# Minibinder substitutions against a Cytophagales thiamine-binding domain protein

The site on this target, a thiamine-binding protein domain-containing protein from Cytophagales, poses a problem of mixed chemistry. Its helices display isoleucine, methionine and alanine among many acidic side chains, so a binder has to cover nonpolar surface while leaving nearby charges with water or a partner.

Target sequence: MTDHLITLGIQIVPKSTSHDTYALIDHAIDIIQQSGVKYQITPFETVMEGRYEDLMMISEIAQKAVLEAGADECLVYYRIHYRKNQNVTFEEKKLNL

Starting minibinder, 90 residues: QPGRPLRIAHQHLREVIRDMMVAFRTARSADEMIRVIDRNYRKTKRLLQEAQDSLAADPGSTSNKRAIVFYKLLAWLLEDAKARVIAAAQ

The two are predicted to dock like this:
């Protein structure tokens, strides 16, 4: 049984007394960029297209990277568009056009 | 545009993700899953050591610094995955 595509948005809001917030978030973006998944950065969140297990693994790495880079804590938000037996695609959402 | 150490780390991330996803679909036992995890863990630790050695020889290398963070995170992920597989087998 083959997993289908979902759309996942992740927003990481780091808190640090010693590090620049945008610099901390860049570590997460680097992970997502290097993972090879289709993604788009927005002002609020980074949106990814892929299989559920892939995106959850990448997201876990990305949020851990922010803590490892020096964040004292993170508030992390996930937004997922998921269908029972059909793909959710960037194309249908008019992303990466 | 990334330096060679970071390019190697990027390739390794993609290999780990592929191996884990294939194993998720095809492994017939916890032992099969653990073997895939252990193989990737050993390679991750070796690449970490190589990047650490390279950084010692060139302390200003941003590419090696980034690769090291990357390998430490992957090692952590693989350790956690192994613990979860062991727990699920009980």
């Amino acid at each position: 049984m083959t997993d289908h595509l979902i759309t996942l948005g992740i927003q990481i809001v780091p808190k640090s007394t010693s590090h620049d917030t945008y610099a901390l978030i860049d570590h997460a973006i680097d992970i997502i960029q290097q993972s090879g998944v289709k993604y788009q950065i927005t002002p609020f969140e980074t949106v990814m297209e892929g299989r559920y297990e892939d995106l959850m693994m990448i997201s876990e790495i990305a949020q851990k990277a922010v803590l490892e880079a020096g964040a004292d804590e993170c508030l992390v938000y996930y937004r997922i568009h998921y269908r029972k037996n059909q793909n959710v695609t960037f194309e249908e959402k008019k992303l990466n056009l | 545009q990334p330096g060679r150490p970071l390019r190697i780390a990027h390739q390794h991330l993609r290999e780990v993700i592929r191996d884990m996803m294939v194993a998720f679909r095809t492994a017939r036992s916890a032992d099969e899953m653990i073997r895939v995890i252990d193989r990737n863990y050993r390679k991750t630790k070796r690449l970490l050591q190589e990047a650490q050695d390279s950084l010692a020889a060139d302390p200003g290398s941003t590419s090696n610094k980034r690769a090291i963070v990357f390998y430490k995170l992957l090692a952590w992920l693989l350790e956690d995955a192994k613990a979860r597989v062991i727990a699920a087998a009980q």

None of these binders has been made or assayed; all structures and binding effects are computed. Each trial makes one substitution in the template, meaning the best binder design so far.

## Trial 1: Ile17 to Val

Introducing Ile17 to Val into the binder leaves its predicted affinity about the same. Ile17, on helix 1, rests against target Ile58, whereas valine meets target Met57. Valine is one carbon smaller but still branched and nonpolar, which probably lets it fill a similar role. The template keeps Ile17.

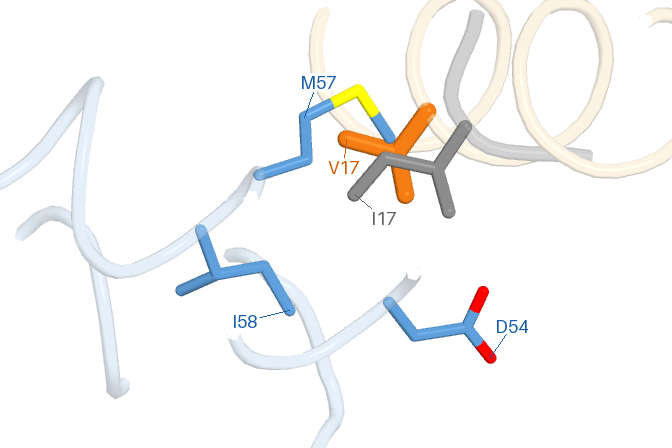
Ile17 to Val, with the old side chain in gray, the new one in orange, and target Asp54, Met57 and Ile58 in blue. In every panel, a dashed line is a polar contact in that particular model; the description keeps to bonds found in a majority of the models.

## Trial 2: His10 to Val

For His10 to Val, predicted affinity falls far below the template's. His10, on helix 1, lies against target Gln34, and the valine variant cannot be placed reliably on the target. A short nonpolar side chain may lack the reach and hydrogen-bonding ability that suit this polar spot. His10 stays.

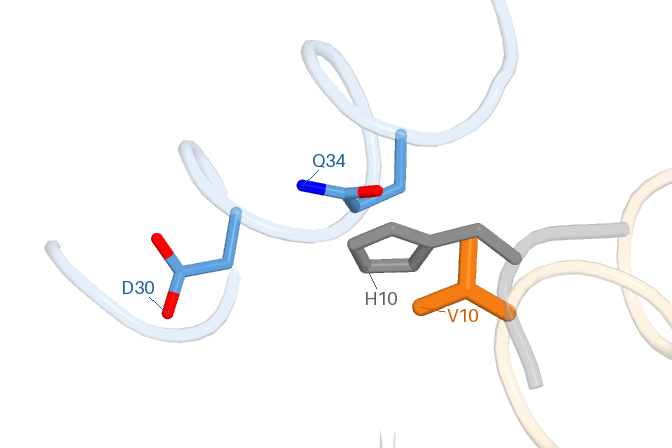
His10 to Val, shown with target Asp30 and Gln34.

## Trial 3: Leu74 to Gln

After Leu74 to Gln, the binder is expected to hold the target about as tightly as the template does. Leu74, on helix 3, only grazes target Ile61, and glutamine makes no lasting contact, so there seems little to lose. Elsewhere, binder Ile17 picks up target Met57 and binder Phe70 picks up target Asp30. The substitution is not carried forward.

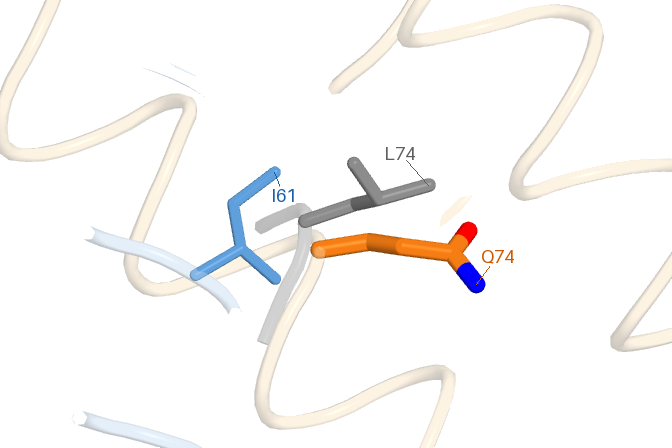
Leu74 to Gln, shown with target Ile61.

## Trial 4: Met21 to Tyr

The Met21 to Tyr variant is predicted to associate with the target far less readily than the template. Met21, on helix 1, lies along target Glu53 and Asp54; with tyrosine, no dependable binding arrangement emerges. A rigid ring may fit poorly where a flexible chain can adapt. Met21 stays.

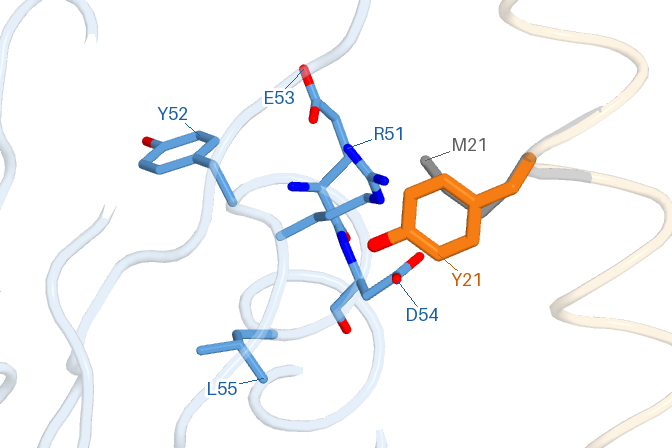
Met21 to Tyr, laid onto the template's pose, with target Arg51, Tyr52, Glu53, Asp54 and Leu55.

## Trial 5: Ile17 to Tyr

Introducing Ile17 to Tyr sharply lowers predicted affinity. Isoleucine touches target Ile58, but the variant's placement is too uncertain to assign contacts. Tyrosine brings both bulk and a hydroxyl to a nonpolar patch, and this trial alone cannot separate their effects. The template is unchanged.

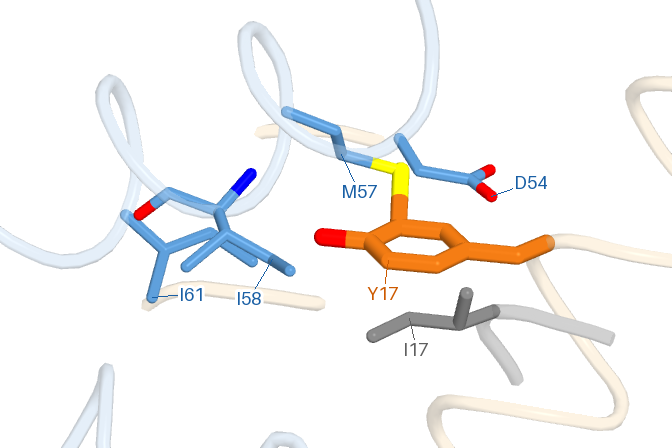
Ile17 to Tyr, shown with target Asp54, Met57, Ile58 and Ile61.

## Trial 6: Arg25 to Asp

With Arg25 to Asp, computed affinity is diminished relative to the template. Arg25, on helix 1, sits near the likewise positive target Arg51, so reversing its charge might seem helpful. Yet the variant has no well-defined bound position, and the contacts do not explain the loss. Arg25 stays.

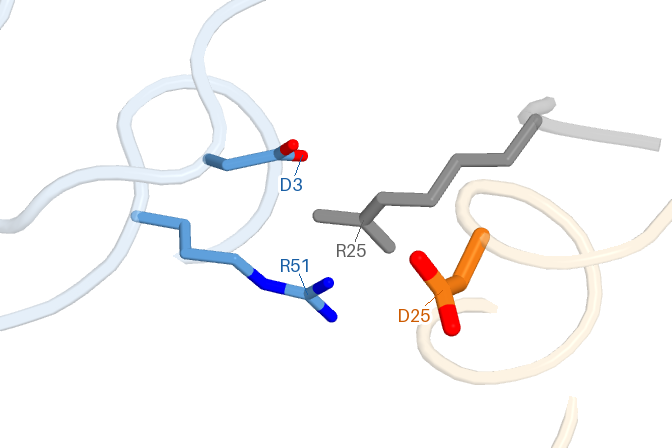
Arg25 to Asp, shown with target Asp3 and Arg51.

## Trial 7: Met21 to Gln

After Met21 to Gln, the modelled hold on the target is about as tight as the template's. The side chain's contacts shift from target Glu53 and Asp54 to Asp54 and Met57, and binder Ile17 gains target Ile61. Glutamine resembles methionine in length and flexibility, suggesting that shape matters more here than polarity. The template keeps Met21.

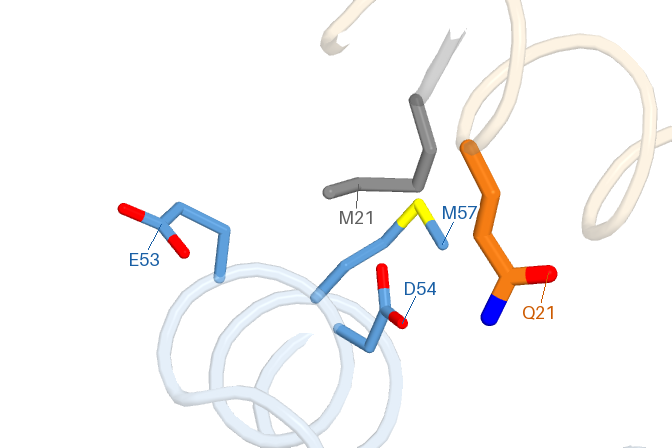
Met21 to Gln, shown with target Glu53, Asp54 and Met57.

## Trial 8: Arg84 to Asn

The Arg84 to Asn variant is predicted to associate about as readily as the template. Arg84, on helix 3, forms a salt bridge with target Glu60, while the shorter, neutral asparagine has no persistent partner. Binder Ile17 and Met21 both gain contact with target Met57. Either that packing compensates or the bridge contributes little. Arg84 stays.

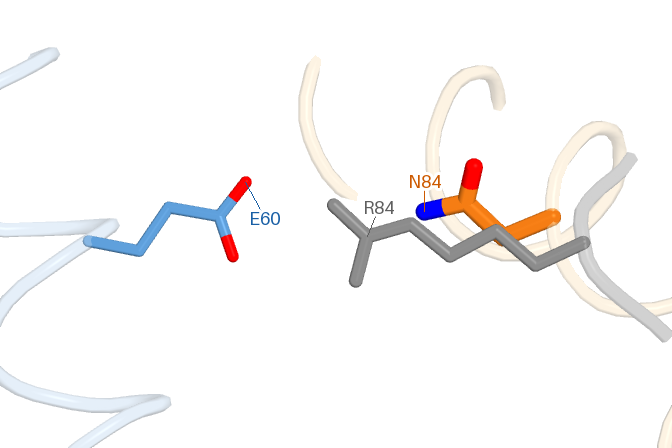
Arg84 to Asn, shown with target Glu60.

## Trial 9: Leu73 to Tyr

Introducing Leu73 to Tyr greatly lowers computed affinity. Leu73, on helix 3, sits against target Ile61, Lys64 and Ala65, and the tyrosine variant finds no convincing placement. The helices probably approach too closely here to admit a large ring. The template is unchanged.

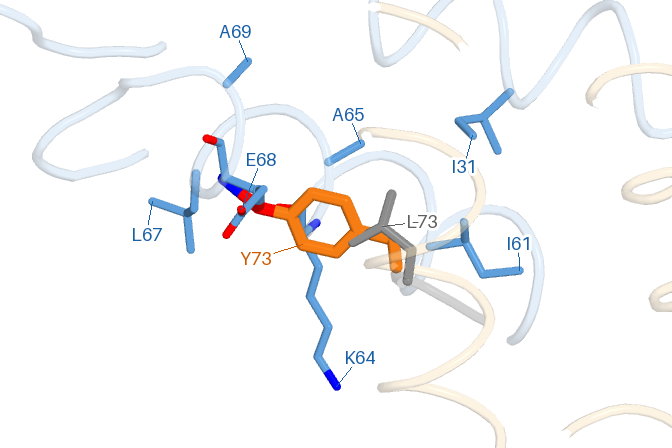
Leu73 to Tyr, shown with target residues including Ile31, Ile61, Lys64 and Ala65.

## Trial 10: Ile17 to Thr

For Ile17 to Thr, predicted affinity is much diminished. The template's isoleucine meets target Ile58, whereas the variant's binding geometry is unresolved. Threonine has nearly the shape of the tolerated valine, with a hydroxyl replacing a methyl, which points to a cost for burying a polar group. Ile17 stays.

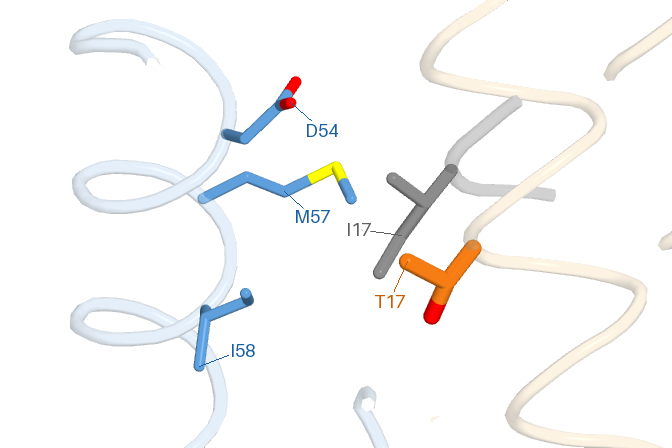
Ile17 to Thr, shown with target Asp54, Met57 and Ile58.

## Trial 11: Ile17 to Gln

After Ile17 to Gln, the binder is expected to hold the target far more loosely than the template does. No trustworthy arrangement replaces the one in which isoleucine meets target Ile58. The amide, acceptable at binder position 21, probably gives up water here without finding hydrogen-bond partners. The template is unchanged.

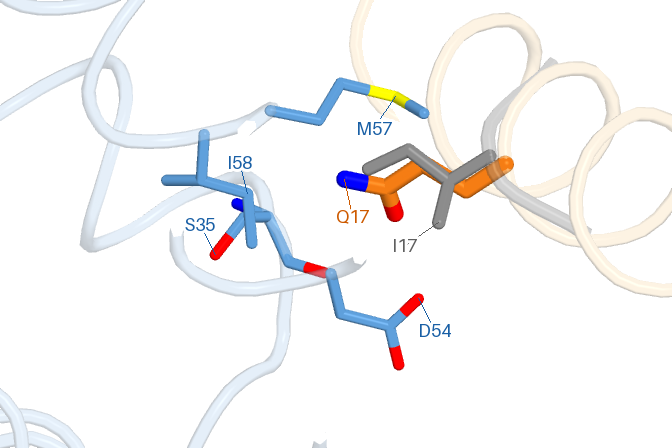
Ile17 to Gln, laid onto the template's pose, with target Ser35, Asp54, Met57 and Ile58.

## Trial 12: Leu77 to Phe

The Leu77 to Phe variant is predicted to associate far more readily than the template. Leu77, on helix 3, contacts target Met57 and Ile61; phenylalanine keeps both and extends to target Glu60 and Lys64. The broader ring plausibly covers the nonpolar patch more fully, along with the carbon stems of the charged side chains beside it.

Binder helix 1 also gains packing, with Ile17 reaching target Met57, and Met21 reaching target Met57 and Ile58. The Phe77 variant becomes the template.

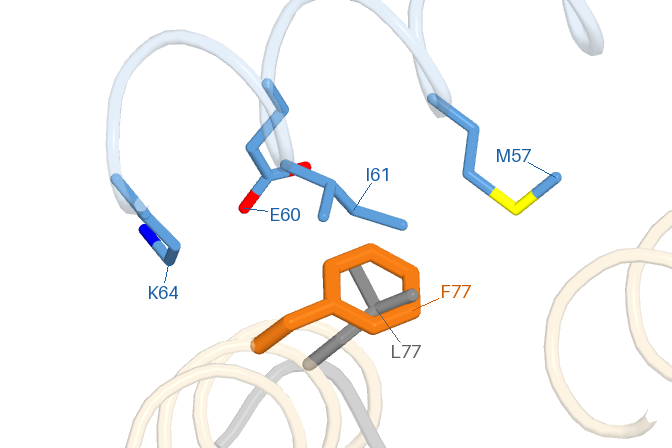
Leu77 to Phe, shown with target Met57, Glu60, Ile61 and Lys64.

## Trial 13: Ile17 to Met

Introducing Ile17 to Met into the new template steeply lowers predicted affinity. Ile17 now touches target Ser35 and Met57, and methionine keeps these while adding Ile58. On helix 3, however, binder Trp76 loses target Leu67, and binder Phe77 loses target Glu60 and Lys64. The long, unbranched chain may alter how the binder sits, so nonpolar character alone appears insufficient. Ile17 stays.

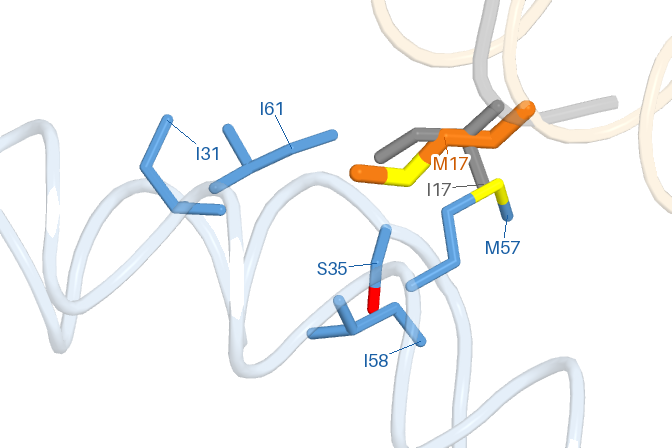
Ile17 to Met, shown with target Ile31, Ser35, Met57, Ile58 and Ile61.

## Trial 14: Met21 to Phe

With Met21 to Phe, modelled affinity drops below the template's. Phenylalanine retains methionine's contacts with target Asp54, Met57 and Ile58 and adds Val37 in a target loop, so the contacts do not account for the decline. Together with the tyrosine and glutamine results, it suggests a preference for a slender, flexible chain. Met21 stays.

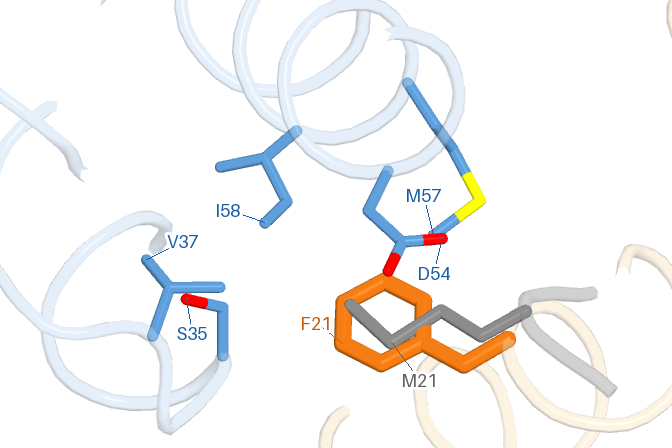
Met21 to Phe, shown with target Ser35, Val37, Asp54, Met57 and Ile58.

## Trial 15: Ile17 to Phe

After Ile17 to Phe, the binder is predicted to hold on about as tightly as the template. The ring keeps target Ser35 and Met57 and adds Ile31, Gln34, Ile58 and Ile61. Target Asp30 gains packing from binder His10 and Phe70 and a salt bridge from binder Arg66. Perhaps offsetting this, binder Trp76 loses target Leu67 and binder Phe77 loses target Lys64.

Tolerance of this ring suggests that tyrosine's hydroxyl is the problem in trial 5, although the templates differ. The template keeps Ile17.

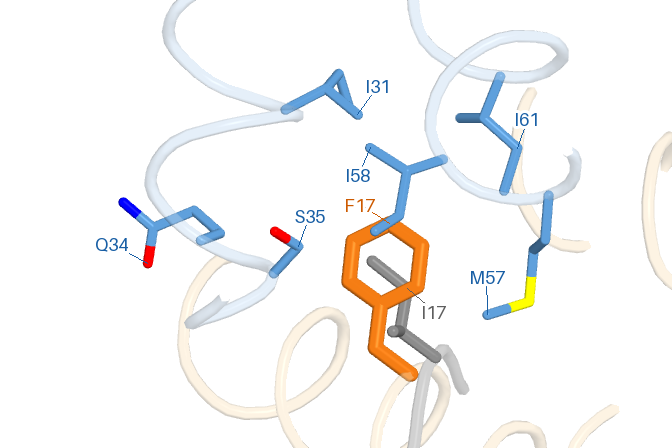
Ile17 to Phe, shown with target Ile31, Gln34, Ser35, Met57, Ile58 and Ile61.

## Trial 16: Leu73 to Ala

The Leu73 to Ala variant is expected to associate more readily than the template. Leucine touches target Ile31, Ile61, Lys64 and Ala65, while alanine keeps only Lys64 and Ala65. Binder Met21 also loses target Ile58, and binder Phe77 loses target Lys64.

In exchange, binder His10 meets target Asp30, binder Arg66 forms a salt bridge with that aspartate, and binder Val69 reaches target His27. A small side chain may let helix 3 settle more comfortably, consistent with the predicted loss for tyrosine here. Ala73 is carried forward.

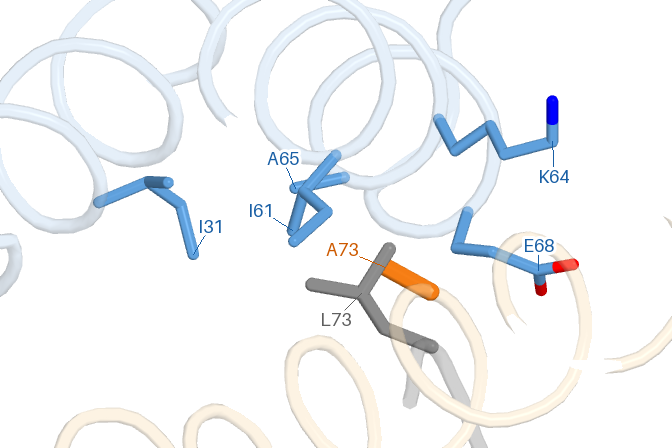
Leu73 to Ala, shown with target Ile31, Ile61, Lys64, Ala65 and Glu68.

## The final design

The best design overall combines Leu77 to Phe with Leu73 to Ala. Its predicted binding is far better than the starting design's, and its interface is modelled with confidence.

Final sequence: QPGRPLRIAHQHLREVIRDMMVAFRTARSADEMIRVIDRNYRKTKRLLQEAQDSLAADPGSTSNKRAIVFYKALAWFLEDAKARVIAAAQ

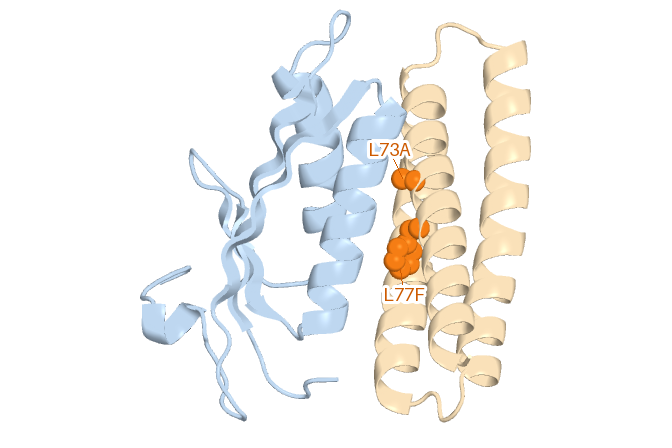
The whole final complex, with the target in pale blue, the binder in pale orange, and binder Ala73 and Phe77 as orange spheres.

## What this target wants from a binder

The predictions favor nonpolar coverage of target Met57 and Ile61. On binder helix 3, this means phenylalanine at position 77 with a small residue at 73. On helix 1, Met20 and Phe24 also cover target Met57, though neither is varied. Binder position 17 suits isoleucine, with valine or phenylalanine tolerated, and position 21 suits flexible methionine or glutamine.

Around this core, the predictions favor keeping binder Arg25 and His10, the latter hydrogen-bonded to target Asp30 in the final model. Binder Arg66 also pairs with that aspartate, while the bridge from binder Arg84 to target Glu60 appears dispensable in the starting design.

The binder residues predicted to be worth avoiding are polar side chains or methionine at 17, aromatic rings at 21, tyrosine at 73, valine at 10 and aspartate at 25.